# Nanobody mutations against a Bacillota DUF2007 protein

The starting design is a nanobody set against a DUF2007 domain-containing protein from Bacillota, possibly a single domain of it. Structures and binding effects alike are computed, not measured.

Target: MNCPECDSNLYDVNHPCPKCGLDLSRSAWVVIATITPPEDAVLESLIQSFGIPVRLIHSVGSVLGLAIGPLGEVKIAVPEQYAARVRQLLAAEAEERS

Starting nanobody: DVQLVESGGGSVQAGGSLRLSCAASGKIGSILTMGWFRQAPGKEREGVAAGIRVFGRTYYADSVKGRFTVSLDNAENTVYLQMNSLKPEDTALYYCAASYLISFSFSNADEIDYWGQGTQVTVSS

Numbering is sequential along each chain. The binder's CDR3 pairs with a target strand through backbone hydrogen bonds, I102 with I32 and T34, and F104 with T34, while L101 packs alongside. Binder S30, L32 and Y100 gather around the target's helical R87. In CDR2, F55 covers target E39, V42 and L43, and R57 forms a salt bridge with E39.

Each step mutates the working design, the best so far, and is compared with it.

## Step 1: L32Y

L32Y in CDR1 is predicted to be severely damaging and is dropped. Leucine packs against target R87, L90 and A91, whereas tyrosine yields no reliable pose. The larger, polar-tipped ring probably does not fit here.

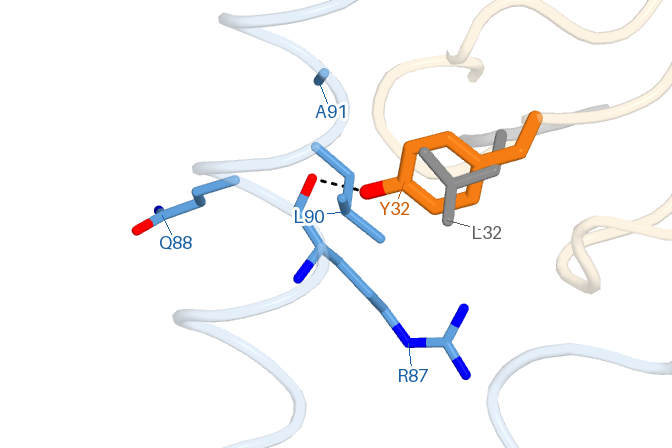
L32Y beside R87, Q88, L90 and A91, with the old side chain gray, the new one orange and target residues blue. The close-ups each come from a single predicted structure, whose polar contacts are dashed; only those that persist from model to model count as bonds in the text.

## Step 2: G29N

G29N in CDR1 is predicted to be neutral, so glycine stays. Asparagine trades a faint brush with target R87, Q88 and A91 for packing on Q88, to no evident benefit.

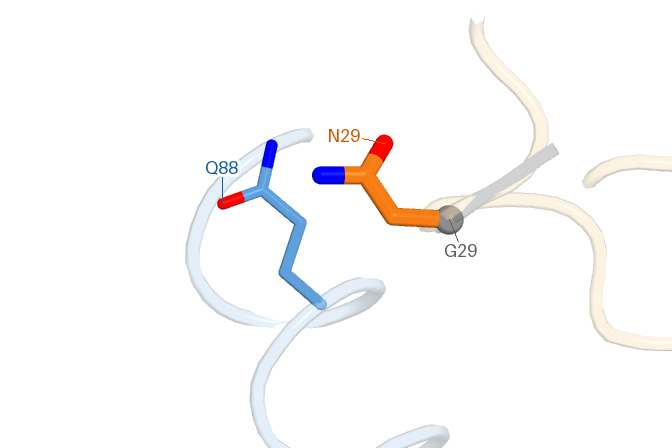
G29N beside target Q88.

## Step 3: Y100L + L101Q

With Y100L + L101Q in CDR3, the modelled interface improves, and this becomes the working design. L100 still packs on target R87 and adds a backbone hydrogen bond to it. Q101 keeps V31 and I32, leaves A33 and hydrogen-bonds to T34. Binder I102 also reaches target I35 and L43. The loop may seat more closely, but neither mutation can be credited separately.

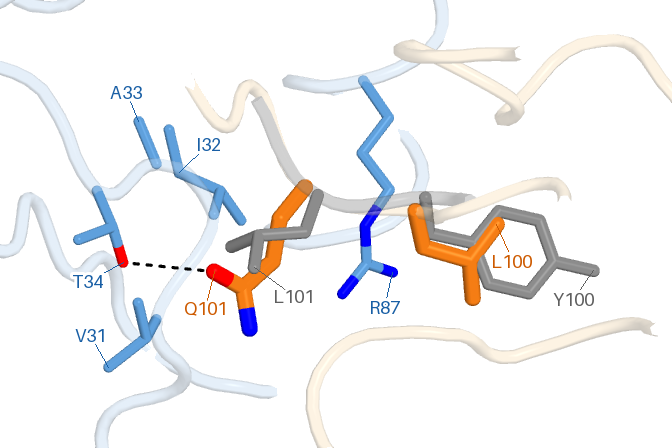
Y100L + L101Q with target V31, I32, A33, T34 and R87.

## Step 4: S30N + R57V

S30N + R57V is predicted to be strongly deleterious and is discarded. N30 lies against target R87 as serine does, while V57 loses the E39 salt bridge and finds no stable partner. That loss need not be the cause: asparagine's shape in CDR1 or valine's branching in CDR2 could also be responsible.

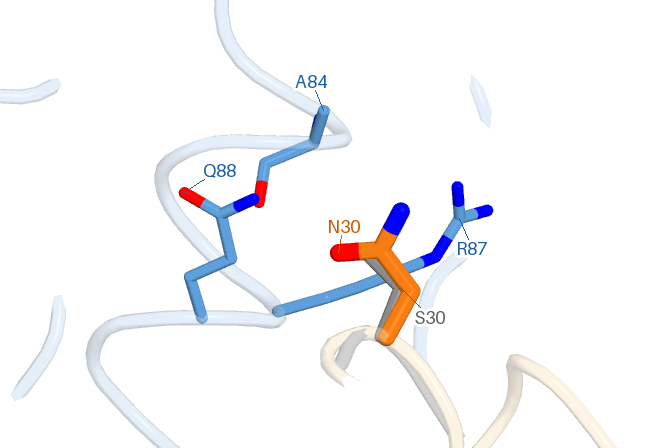
S30N near target A84, R87 and Q88.

## Step 5: L32A + S105R

The modelled interface deteriorates with L32A + S105R, and neither is kept. Alanine loses leucine's contacts with target R87, L90 and A91. In CDR3, R105 forms a salt bridge with E73, which serine only grazes, and binder E111 gains one with K75. Lost hydrophobic packing may outweigh these charge pairs, though the mutations are not separated.

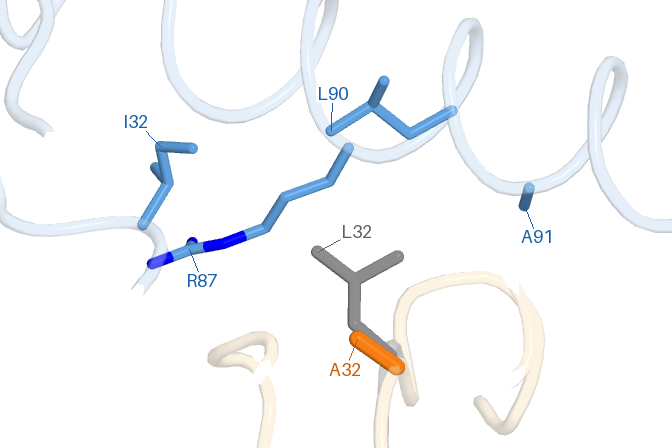
L32A with target I32, R87, L90 and A91.

## Step 6: F55K

F55K is predicted to be deleterious, and phenylalanine remains. Lysine forms a salt bridge with target E39 but gives up the ring's packing on E39, V42 and L43. This helical patch seems to favor a nonpolar cover over another charge.

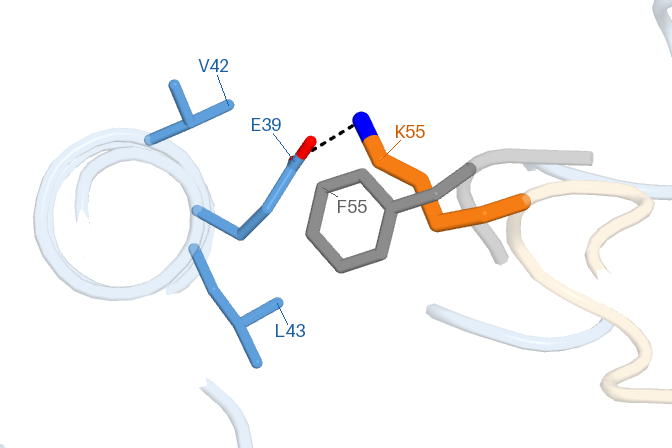
F55K facing target E39, V42 and L43.

## Step 7: S105H

S105H is predicted to be beneficial and joins the working design. Histidine packs on target E73 and hydrogen-bonds to it, plausibly because its polar ring spans a gap that serine hardly bridges. The gain comes even as binder F55 loses touch with L43.

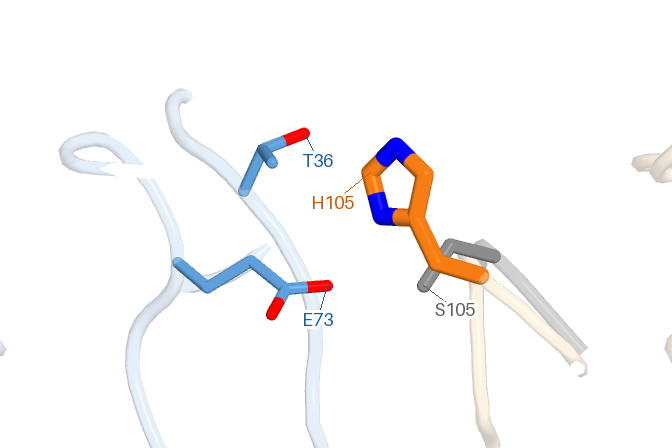
S105H near target T36 and E73.

## Step 8: Q101F + S103Y

With Q101F + S103Y, the modelled interface deteriorates sharply, and the pair is rejected. F101 packs along target V31 to T34 but cannot make glutamine's hydrogen bond. Y103 presses on T34, which serine only skims. Binder I102 loses I35 and L43, although F55 regains L43. The added rings may disturb how CDR3 sits against the strand.

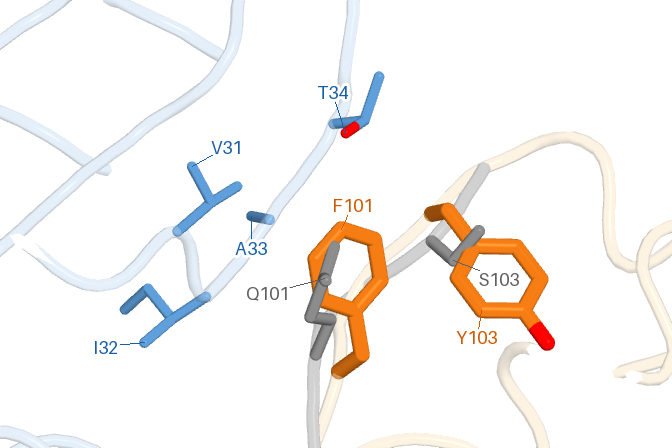
Q101F + S103Y along target V31, I32, A33 and T34.

## Step 9: L100I + F104Y

L100I + F104Y is predicted to be highly damaging and is not retained. I100 preserves leucine's contacts with target R87. Y104 keeps the backbone bond to T34 and the packing on I35, but leaves E39. The Q101 hydrogen bond to T34 and the I102 contact with L43 also vanish. Either the added hydroxyl or the altered branching could be shifting the loop.

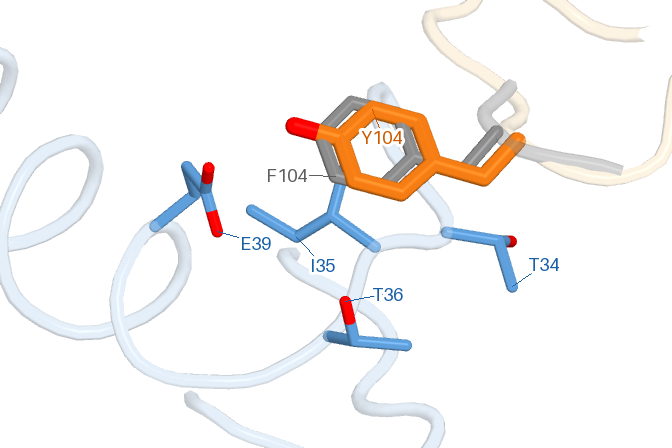
F104Y with target T34, I35, T36 and E39.

## Step 10: S30T

S30T is predicted to be tolerated, without a gain, so serine stays. Both small hydroxyl side chains rest against target R87, and the extra methyl appears to matter little.

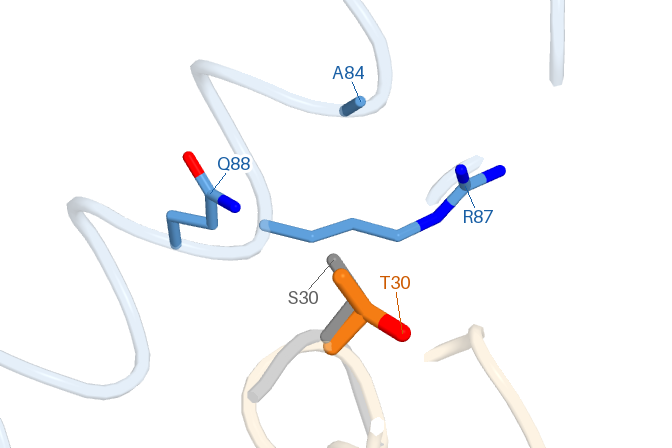
S30T near target A84, R87 and Q88.

## Step 11: V54L

The modelled interface is essentially unchanged by V54L in CDR2, and valine is kept. The longer leucine moves from target L90 to E93 and A94, apparently an even exchange along the same helix.

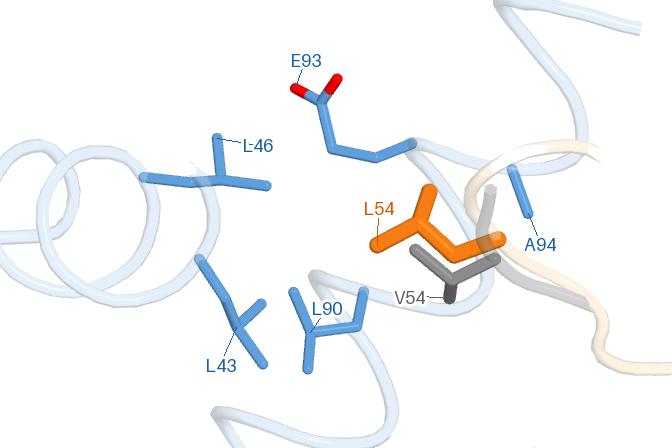
V54L among target L43, L46, L90, E93 and A94.

## Step 12: V54E + L100F

V54E + L100F is predicted to be severely deleterious and is set aside. Valine packs on target L90 and leucine on R87, but the variant has no dependable pose from which to read new contacts. A carboxylate near nonpolar L90 and acidic E93 could be unfavorable, as could a ring at binder position 100.

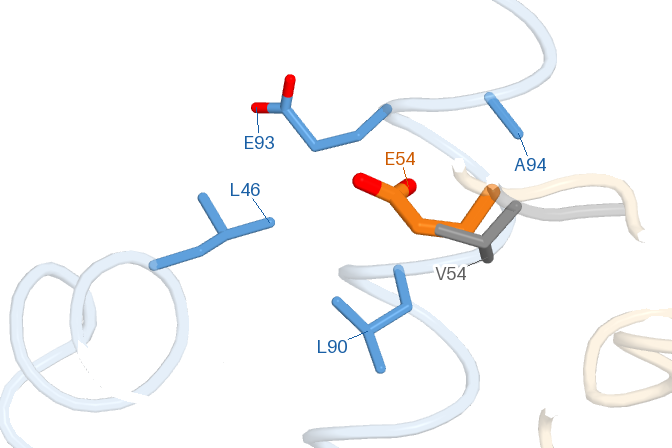
V54E near target L46, L90, E93 and A94.

## Step 13: L100F + S103E

For L100F + S103E the prediction is deleterious, leaving the working design unchanged. F100 packs on target R87 without leucine's backbone hydrogen bond, which the original tyrosine also lacks. E103, like serine, scarcely meets T34. The lost bond or the new charge may be costly. Since L100F permits a pose here, suspicion for the previous step leans toward V54E.

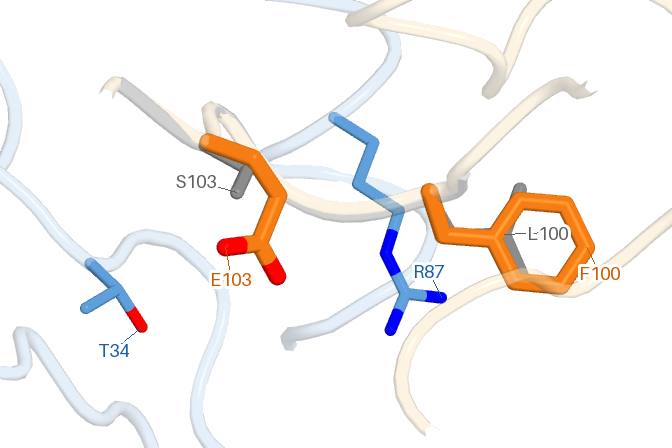
L100F + S103E with target T34 and R87.

## Step 14: G29S + I102V

G29S + I102V is predicted to be neutral and is not adopted. S29 only brushes target Q88 and A91. V102 retains the backbone bonds to I32 and T34 and the packing on A33 and I35. It no longer reaches L43, but binder F55 does, which may compensate.

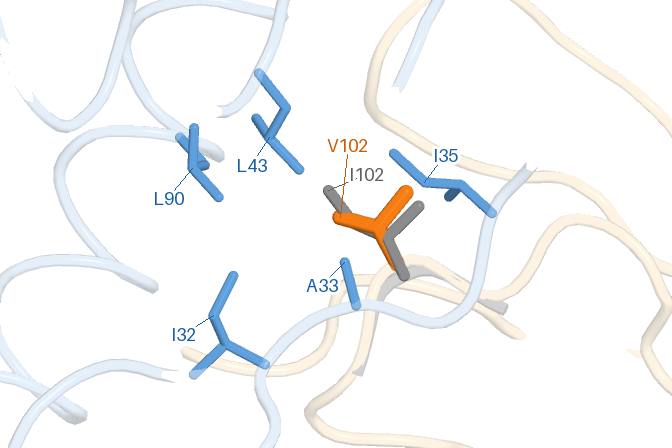
I102V among target I32, A33, I35, L43 and L90.

## Step 15: G29N + S103L

G29N + S103L is predicted to be advantageous, and both enter the working design. N29 again packs on target Q88, while L103 remains as marginal to T34 as serine. Elsewhere, binder F104 gains T36 and E111 forms a salt bridge with K75. G29N alone is neutral in step 2, hinting at an indirect role for leucine, but that background differs and S103L is never tested alone.

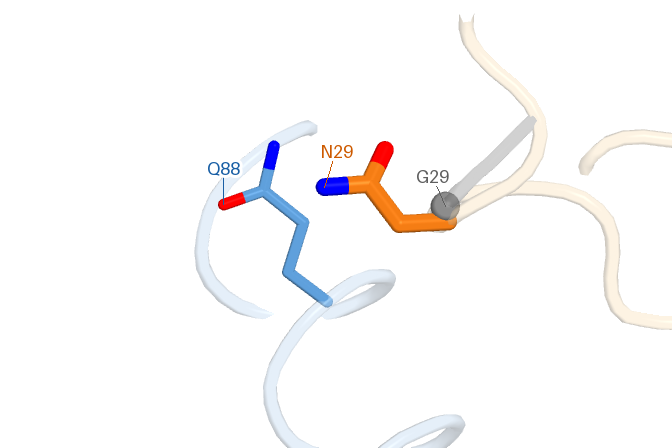
G29N beside target Q88.

## Step 16: R57N

R57N is predicted to be tolerated but no better, so arginine remains. Asparagine gives up the salt bridge with target E39 and makes no lasting contact, while binder F55 recovers L43. The bridge seems dispensable here, making its loss a poor explanation for step 4.

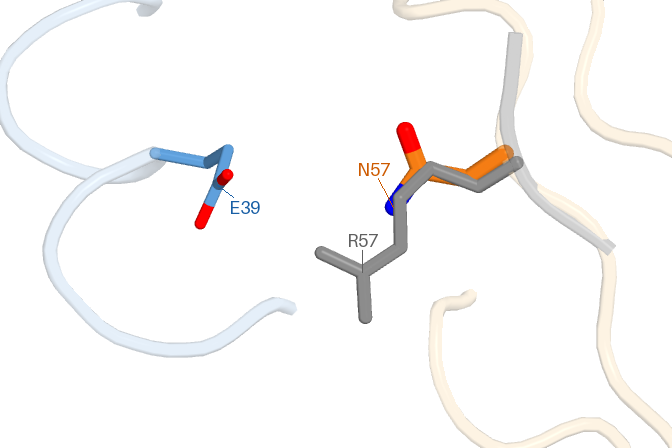
R57N near target E39.

## Step 17: V54L + H105S

With V54L + H105S, the modelled interface holds about level, and the working design stands. L54 again swaps target L90 for E93 and A94. Serine gives up histidine's packing on L71 and E73 and its hydrogen bond to E73, and binder F104 loses T36. The contacts do not explain why this costs so little, and histidine's benefit may depend on the background.

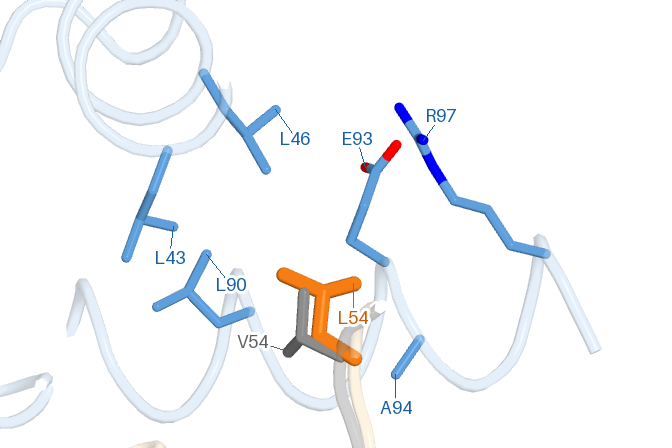
V54L among target L43, L46, L90, E93, A94 and R97.

## The final design

The best design comes from step 15 and carries G29N + Y100L + L101Q + S103L + S105H. It is predicted to be far better than the start, with a confidently modelled interface.

Final nanobody: DVQLVESGGGSVQAGGSLRLSCAASGKINSILTMGWFRQAPGKEREGVAAGIRVFGRTYYADSVKGRFTVSLDNAENTVYLQMNSLKPEDTALYYCAASLQILFHFSNADEIDYWGQGTQVTVSS

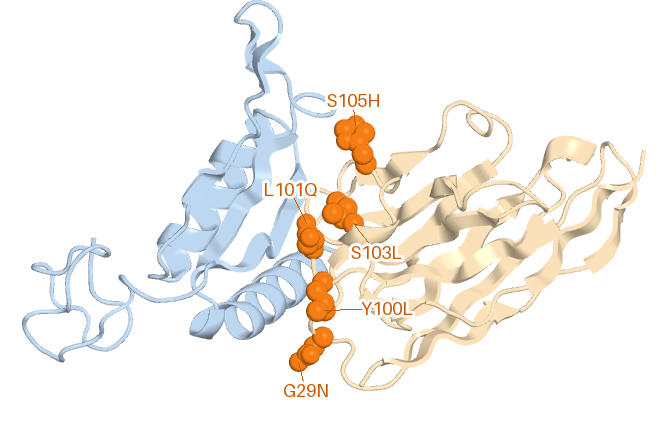
The final complex, with the target pale blue, the binder pale orange and side chains that differ from the start as orange spheres.

## What this target wants

The predictions favor a CDR3 paired backbone to backbone with target I32 and T34, through binder I102 and F104. Position 102 suits a branched nonpolar side chain, isoleucine or valine. The favored loop has leucine at 100 against R87, glutamine at 101 hydrogen-bonded to T34, leucine at 103 and phenylalanine at 104, although these preferences rest on paired mutations. Histidine at 105 offers E73 a polar partner and helps in at least one background.

On the target's helices, the predictions favor nonpolar cover: binder L32 against R87, L90 and A91, F55 over E39 and V42, and valine or leucine at 54. Binder position 30 accepts serine or threonine, and 29 and 57 allow some variation.

They disfavor tyrosine at 32 and trading hydrophobic packing for salt bridges. Combinations that introduce aromatic rings at 100, 101 or 103, tyrosine at 104 or glutamate at 54 also fare poorly, as does S30N + R57V, though individual blame remains uncertain.